# Reading a Binder Interface on FliG, One Change at a Time

Target (flagellar motor switch protein FliG, possibly a single domain of it): MNIFLCGSNQLTALDRKEIKAFLLDYAHKHKIHILCYKSIENEVLHFFIENEHLAPNLCLYTLQSLHLLTDEFQEAVDYLKAYGAQYITFDYPYDSIYRSEYMSFIKQIVEGSQLVFCFYNGDKHTSVIPVDIAKDAGVDAVIYDLPGLQQNQVKKSFEQKIRMM
Starting binder (a 65-residue minibinder): RIKLAGLSPAEKKAVLLERIRKAMEYKEKHGVNVPFFKAAAAKAEAGEDDDDDDDDDFPDDEDRQ

FliG belongs to the switch complex that helps set the direction in which the bacterial flagellar motor turns. The site used here has a greasy strip, formed by target residues L45, H46, I49, A76 and Y79, with the acids E50, E52, E72 and E75 close by. In the starting model, the binder's helix 1 lies along this strip: L16, L17, I20 and M24 supply greasy contact, while K13 and R19 face acids. Further along, the binder's F36, F37 and K38 meet the target around L68, L69, T70 and F73. Near the binder's end, D57, F58 and P59 sit by target residues K38, I97, Y98, R99, Y102, K124, T126 and I129.

Structures and outcomes alike are computed, not measured: each effect is read by comparing how a structure prediction model rates one interface against another. Whether any of these designs really binds is unknown.

The template is the best design so far, and each variant is a set of changes made to it. Try to guess each answer before reading it.

## 1. L4Y/K12Q/R21Q

Q: In the template, L4 lies in a loop against target E75, K12 on helix 1 rests along target Y79, and R21 only grazes target H46. After the change L4Y/K12Q/R21Q, does the predicted binding go down?

A: Yes, it is predicted to go down, and the template stays. Y4 still meets E75, but Q12 has little left of the Y79 contact, and Q21 grazes H46 as before. One likely reason is that glutamine is shorter than lysine and covers less of the tyrosine. The three changes come together, so none can be blamed alone.

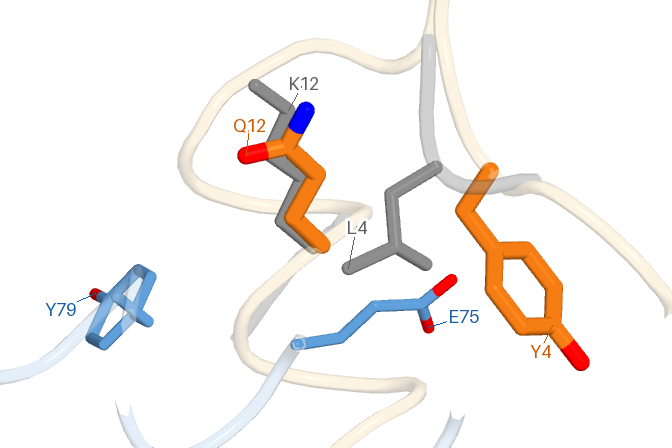
Close-up of L4Y and K12Q, with the old side chains in gray, the new ones in orange and target residues E75 and Y79 in blue. In every panel, a dashed line is a polar contact in that particular model; the discussion ignores those that don't recur across predictions.

## 2. R19H/I20N/R64W

Q: R19 lies against target E72 and forms a salt bridge with target E75. I20 nestles among target N42, L45 and H46, and R64 rests on target Y98. Is R19H/I20N/R64W a predicted upgrade over the template?

A: No, it is a predicted downgrade, and the template stays. H19 keeps E72 but loses the salt bridge. N20 hydrogen-bonds to H46 and to the backbone of N42, yet gives up L45, and W64 finds no reliable contact. A polar asparagine probably suits this greasy pocket less well than isoleucine, though the other two changes may share the cost.

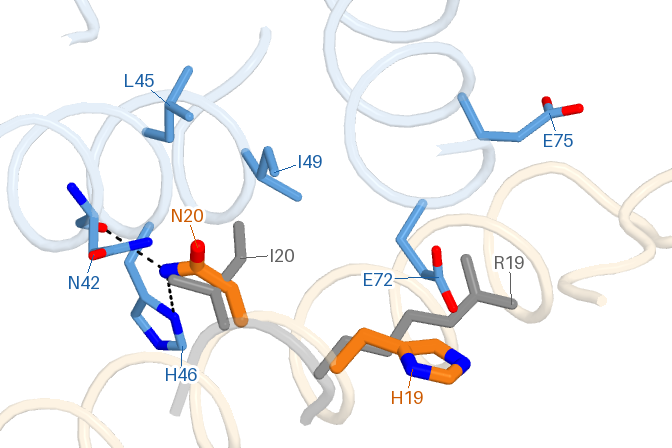
Close-up of I20N and R19H, with target residues N42, L45, H46, I49, E72 and E75.

## 3. R1Q/E28R

Q: R1 only brushes target D71. E28, on helix 1, pairs with target R16, touches target L11 and T12, and hydrogen-bonds to target Q10 through its backbone. Does R1Q/E28R weaken or strengthen the predicted grip?

A: Neither: the predicted grip is essentially unchanged, and the template stays. Q1 now rests on target E72. R28 keeps only faint contact with Q10, L11 and R16, as expected when two positive charges meet. The contacts alone don't explain why losing that salt bridge costs so little here.

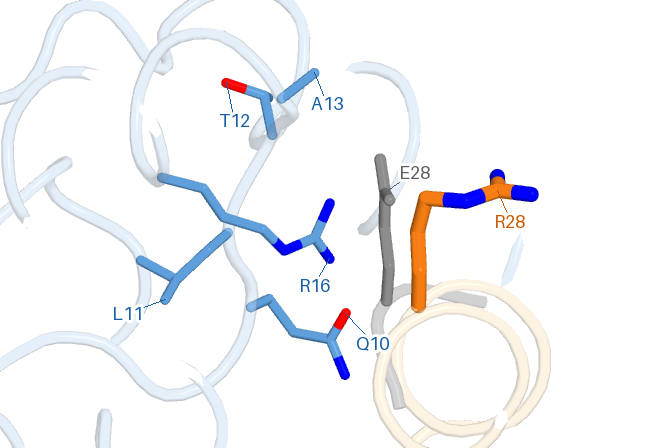
Close-up of E28R, with target residues Q10, L11, T12, A13 and R16.

## 4. L16F/M24F/F37W

Q: L16 fills a space lined by target I49, E75, A76 and Y79. M24 lies across target R16, N42, E43 and H46, and F37 sits on target L69. After L16F/M24F/F37W, does the predicted binding go down?

A: Yes, and by a large margin in the prediction, so the template stays. The model no longer places this binder with confidence, which leaves no new contacts to read. All three side chains become bulkier, so crowding is a plausible cause, but the trial can't say at which position.

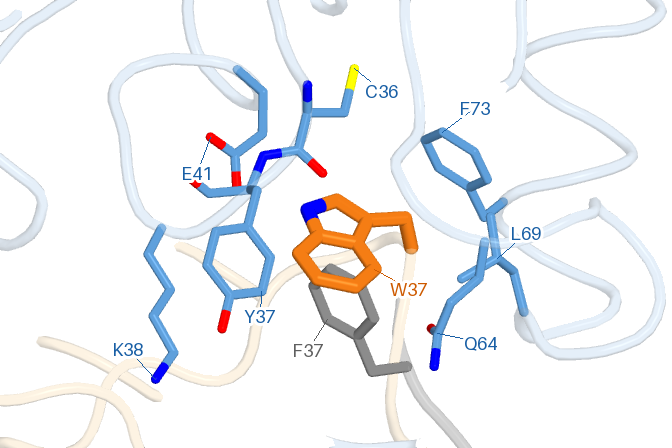
Close-up of F37W, with the variant laid onto the earlier design's pose and target residues C36, Y37, K38, E41, Q64, L69 and F73.

## 5. R19Y/E28D/F58Y

Q: R19 touches target E72 and pairs with target E75, while E28 pairs with target R16. F58 is surrounded by target I97, R99, Y102, T126 and I129. Is R19Y/E28D/F58Y a predicted upgrade?

A: No, it is a predicted sideways move, and the template stays. Y19 keeps E72 without the salt bridge, and D28 keeps its pairing with R16. Y58 holds all the old neighbors, adds target Y37, and hydrogen-bonds to R99 through its backbone. Tyrosine is aromatic like phenylalanine, which probably lets it fill the same place.

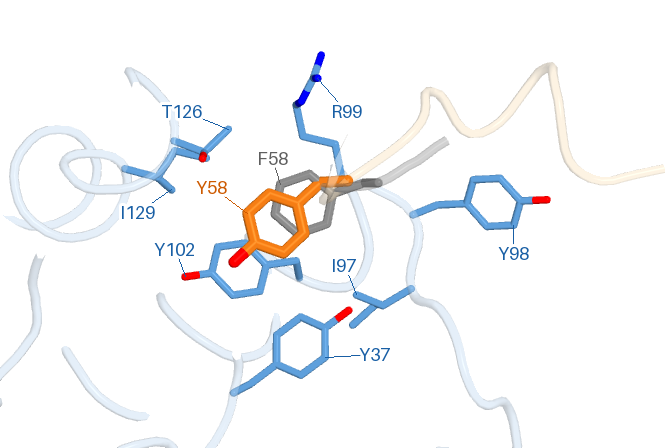
Close-up of F58Y, with target residues Y37, I97, Y98, R99, Y102, T126 and I129.

## 6. L17F/A23Q/K27L

Q: L17 sits against target H46, I49 and E50, and A23 just grazes target N42. K27 hydrogen-bonds to target N9 and to the backbone of target S39, and forms a salt bridge with target E41. Does L17F/A23Q/K27L weaken or strengthen the predicted grip?

A: It weakens it, and the predicted loss is large. The template stays. The model gives no trustworthy placement, so the new contacts are unknown. Leucine can't replace the charge or hydrogen bonds of K27, which may contribute, but the bulkier F17 and Q23 are equally open to suspicion.

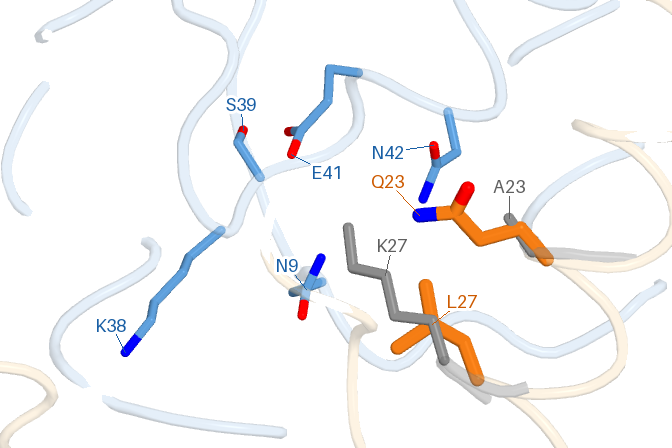
Close-up of K27L and A23Q, with target residues N9, K38, S39, E41 and N42.

## 7. K13Q/L16E/R19G

Q: K13 forms a salt bridge with target E52, hydrogen-bonds to the backbone of target E50, and lies along target I49 and Y79. L16 touches target I49, E75, A76 and Y79, and R19 pairs with target E75. After K13Q/L16E/R19G, does the predicted binding go down?

A: Yes, it is predicted to fall far, and the template stays. Again the pose is too uncertain to yield contacts. The variant removes two positive charges and adds a negative one beside an acidic surface, so repulsion is a reasonable inference. How the loss divides among the three changes is unknown.

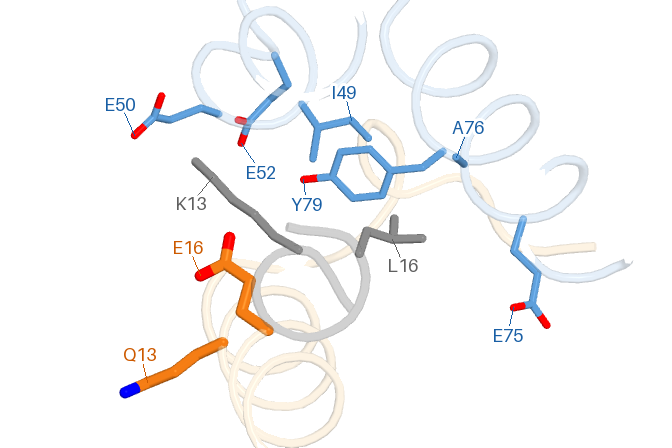
Close-up of K13Q and L16E, with the variant laid onto the earlier design's pose and target residues I49, E50, E52, E75, A76 and Y79.

## 8. L16A/I20V

Q: L16 rests against target I49, E75, A76 and Y79, and I20 against target N42, L45 and H46. Is L16A/I20V, which trims both side chains, a predicted upgrade?

A: No, it is a predicted downgrade, and a large one. The template stays. No confident placement survives. Both new residues are still greasy but smaller, so the likely problem is lost filling along the strip. The bigger cut is at L16, though the trial doesn't separate it from I20V.

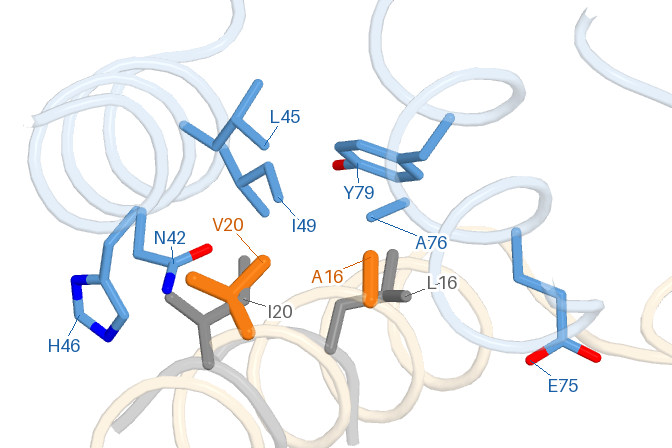
Close-up of I20V and L16A, with target residues N42, L45, H46, I49, E75, A76 and Y79.

## 9. R19Y/D57N

Q: R19 meets target E72 and E75. D57, in the loop near the binder's end, forms a salt bridge with target K124, hydrogen-bonds to target T126, and touches target K38, to which its backbone also hydrogen-bonds. Does R19Y/D57N weaken or strengthen the predicted grip?

A: Neither, as the prediction stays about level and so does the template. Y19 keeps E72 only. N57 loses the salt bridge, as an uncharged residue must, but keeps T126 and K38, and its backbone now hydrogen-bonds to target Y37. Those retained polar contacts may be why the change is tolerated.

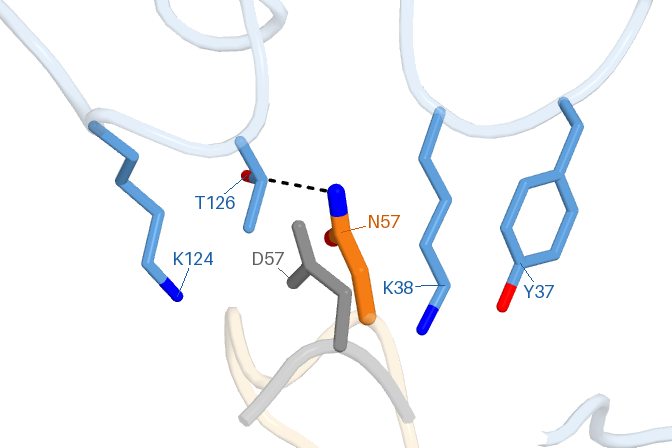
Close-up of D57N, with target residues Y37, K38, K124 and T126.

## 10. F37T/D53G/D54E

Q: F37 sits on target L69, while D53 and D54 belong to an acidic loop and touch nothing reliably. After F37T/D53G/D54E, does the predicted binding go down?

A: No, it is predicted to go up, and this variant becomes the new template. T37 leaves L69 and instead hydrogen-bonds to target D95. G53 and E54 still make no reliable contact. A small polar threonine plausibly suits a charged neighbor better than phenylalanine does. Even so, the loop changes aren't tested apart from it. K27 also loses its salt bridge with target E41 here, without spoiling the result.

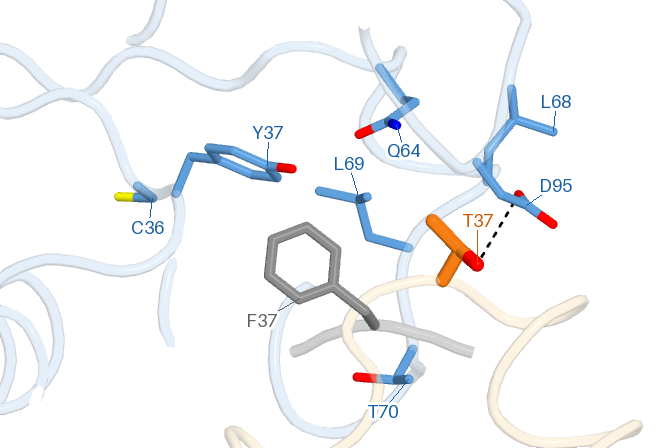
Close-up of F37T, with target residues C36, Y37, Q64, L68, L69, T70 and D95.

## 11. D56Y/P59L/R64S

Q: In the new template, the backbone of D56 hydrogen-bonds to target K38. P59 lies against target S96, I97 and Y98, and R64 touches Y98 and pairs with target E101. Is D56Y/P59L/R64S a predicted upgrade?

A: No, it is a predicted sideways move, and the template stays. Y56 keeps its backbone hydrogen bond. L59 keeps all three neighbors and adds a backbone-to-backbone hydrogen bond with I97, while S64 loses everything R64 had. The gain at 59 may offset the loss at 64, but that is only an inference.

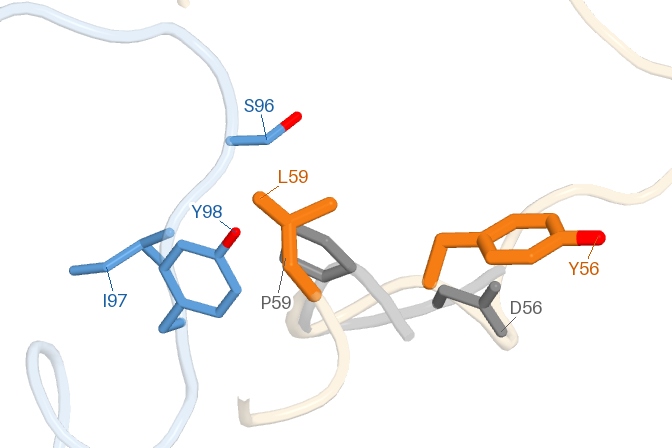
Close-up of P59L and D56Y, with target residues S96, I97 and Y98.

## 12. K13M/N33L/R64A

Q: K13 pairs with target E52 and hydrogen-bonds to the backbone of target E50. N33 hydrogen-bonds to target N9 and rests on target K38, and R64 meets target Y98 and E101. Does K13M/N33L/R64A weaken or strengthen the predicted grip?

A: It weakens it, with a large predicted loss, and the template stays. The model can't settle the binder on the target. Each change swaps a polar or charged residue for a greasy one, so lost polar pairing is the likely theme. Which position matters most stays open.

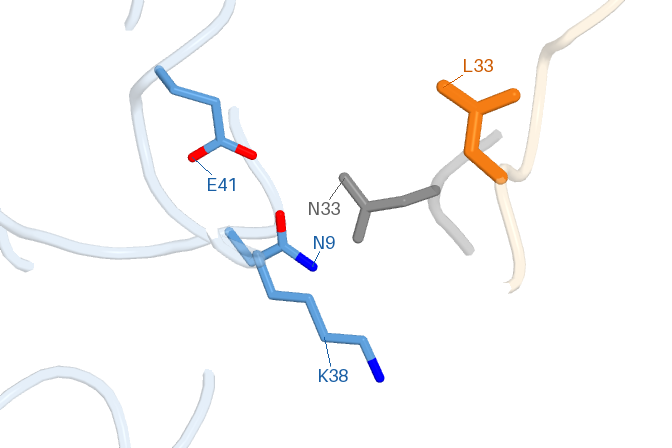
Close-up of N33L, with the variant laid onto the earlier design's pose and target residues N9, K38 and E41.

## 13. I20N/E28A

Q: I20 sits among target N42, L45 and H46, and E28 forms a salt bridge with target R16. After I20N/E28A, does the predicted binding go down?

A: Yes, it is predicted to go down, and the template stays. N20 hydrogen-bonds to H46 and to the backbone of N42 but again loses L45, and A28 hardly reaches R16. Two hydrogen bonds apparently don't repay the lost greasy contact. I20N now appears in two weaker variants with different partners, which points toward it without proving it.

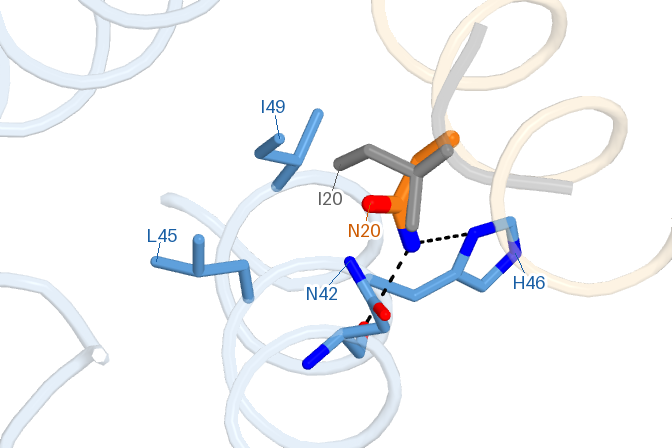
Close-up of I20N, with target residues N42, L45, H46 and I49.

## 14. L4M/E28Y/R64T

Q: L4 touches target E75, E28 pairs with target R16, and R64 meets target Y98 and E101. Is L4M/E28Y/R64T a predicted upgrade?

A: No, it is a predicted downgrade, and the template stays. M4 keeps E75. Y28 trades the salt bridge for contact with target T12, and T64 reaches nothing reliably. The loss of two charged pairings fits the result, although no single change can be held responsible.

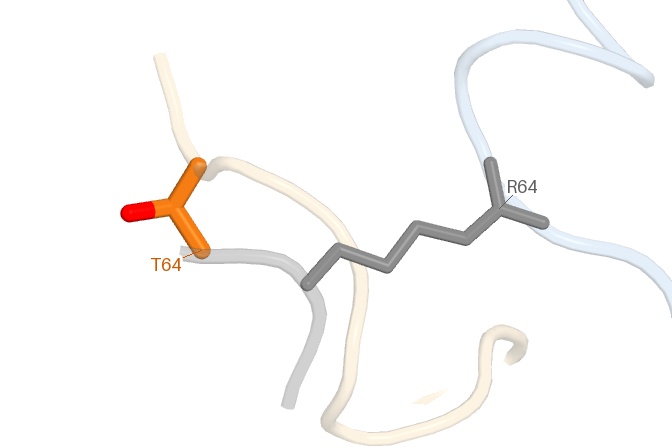
Close-up of R64T, with the old binder laid onto the new pose and no target residue close enough to be drawn.

## 15. A23S/E28M/F36W

Q: A23 grazes target N42, and E28 pairs with target R16. F36 lies on target Y37 and shares a backbone-to-backbone hydrogen bond with target T70. Does A23S/E28M/F36W weaken or strengthen the predicted grip?

A: It weakens it, according to the prediction, and the template stays. S23 behaves like A23, and M28 has only faint contacts. W36 keeps both of F36's contacts, so its own list doesn't explain the drop. Elsewhere, N33 loses contact with target K38, and K27 loses its hydrogen bond to the backbone of target S39.

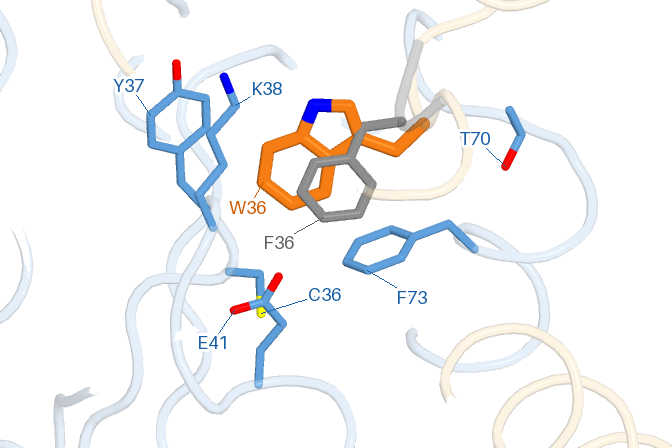
Close-up of F36W, with target residues C36, Y37, K38, E41, T70 and F73.

## 16. R1S/F36L

Q: R1 forms salt bridges with target D71 and E72. F36 lies on target Y37 and shares its backbone hydrogen bond with target T70. After R1S/F36L, does the predicted binding go down?

A: No, it is predicted to go up, and this variant becomes the new template. S1 touches nothing reliably, so the gain comes despite two lost salt bridges. L36 keeps the T70 hydrogen bond and exchanges Y37 for target F73. A smaller greasy side chain probably fits better here, though R1S is not tested alone.

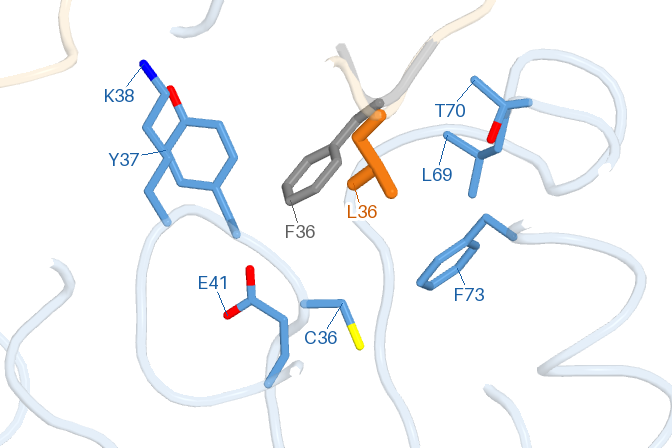
Close-up of F36L, with target residues C36, Y37, K38, E41, L69, T70 and F73.

## 17. D52E/D56S

Q: Neither D52 nor D56 makes reliable contact with the target in the current template. Is D52E/D56S a predicted upgrade?

A: No, it is a predicted sideways move, and the template stays. E52 and S56 remain without contacts, which fits the level result. Nearby, the contacts reshuffle: D57 loses its hydrogen bond to target T126, while the backbones of F58 and P59 gain hydrogen bonds to target R99.

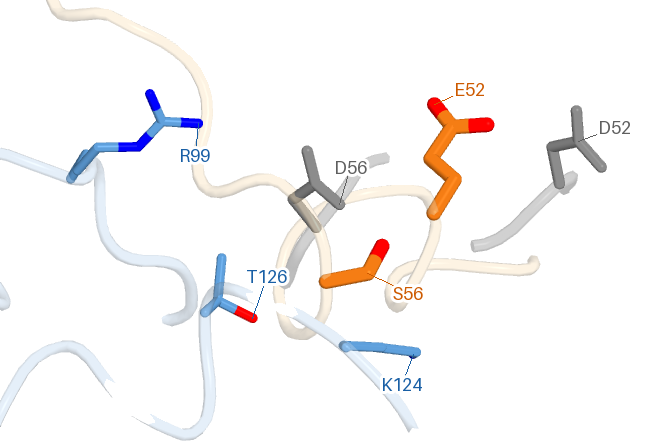
Close-up of D56S and D52E, with target residues R99, K124 and T126.

## 18. L4P/R19Y/K38H

Q: L4 touches target E75, and R19 meets target E72 and E75. K38, on helix 2, forms a salt bridge with target D71, hydrogen-bonds to the backbone of target H67, and lies on target L68 and L69. Does L4P/R19Y/K38H weaken or strengthen the predicted grip?

A: It weakens it, by prediction, and the template stays. P4 loses E75, and Y19 rests on E72 and F73. H38 stays near L68 and L69 but loses the D71 salt bridge, plausibly because histidine is shorter and mostly uncharged at neutral pH. L4P may matter just as much.

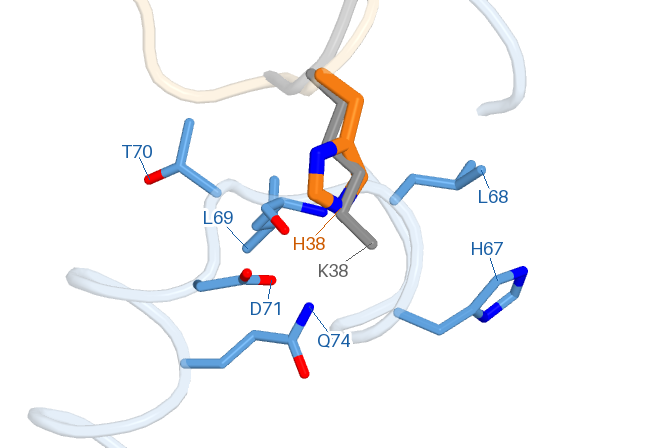
Close-up of K38H, with target residues H67, L68, L69, T70, D71 and Q74.

## 19. R19Y/K38R

Q: R19 again meets target E72 and E75, and K38 again holds target D71 and the backbone of target H67. After R19Y/K38R, does the predicted binding go down?

A: No, it stays about level in the prediction, and the template stays. Y19 rests on E72 and F73. R38 keeps the D71 salt bridge and hydrogen-bonds to the backbones of H67 and L69. Arginine carries the same positive charge as lysine, which probably explains why it can stand in.

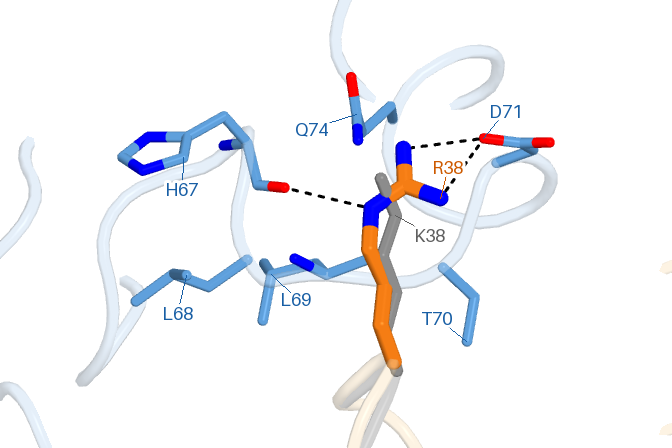
Close-up of K38R, with target residues H67, L68, L69, T70, D71 and Q74.

## The Best Design and What the Target Wants

The best design overall is the template set by R1S/F36L, which also carries F37T/D53G/D54E. It is predicted to be far better than the start.

Best design: SIKLAGLSPAEKKAVLLERIRKAMEYKEKHGVNVPLTKAAAAKAEAGEDDDDGEDDDFPDDEDRQ

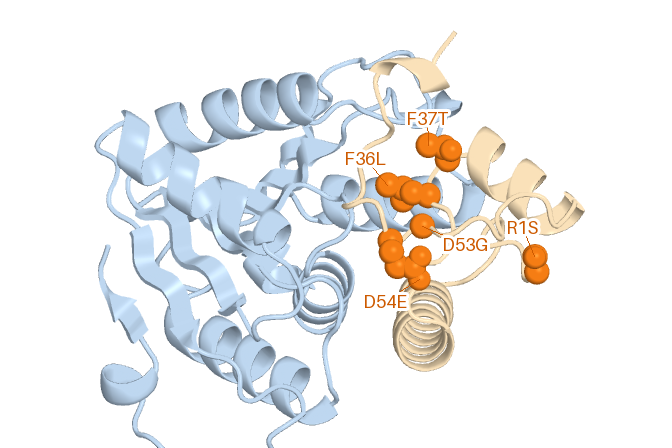
The whole final complex, with the target in pale blue, the binder in pale orange and the side chains that differ from the start as orange spheres.

The predictions favor a greasy helix 1 on the strip around I49. L16 looks sensitive to size and polarity: phenylalanine, glutamate and alanine all appear in variants with large predicted losses, though always with other changes. Isoleucine at 20 is favored over asparagine. Keep L17 too, with less certainty, since its one replacement came in company. L4 is also best kept, as every variant that replaces it is predicted to be weaker.

Around the strip, the acids favor positive charge. Lysine at 13 faces E50 and E52, and both variants that remove it lose heavily. Position 38 wants a long, positive side chain near D71, either lysine or arginine. Position 19 is more forgiving, since tyrosine appears in three level variants. K27 is worth keeping for its hydrogen bonds to N9 and S39, while its salt bridge with E41 seems dispensable.

Position 36 favors leucine near F73, and position 37 a small polar threonine near D95. Avoid tryptophan at either, with the caution that other changes came with it. In the end loop, position 58 wants an aromatic side chain, phenylalanine or tyrosine, while 57 accepts aspartate or asparagine and 59 proline or leucine.

Some positions ask for little. Position 1 needs no charge, and 52 and 56 tolerate change. Losing R64 is affordable in at least one variant. At 28, arginine and aspartate hold level, while alanine, tyrosine and methionine appear only in weaker company, so glutamate remains the cautious choice.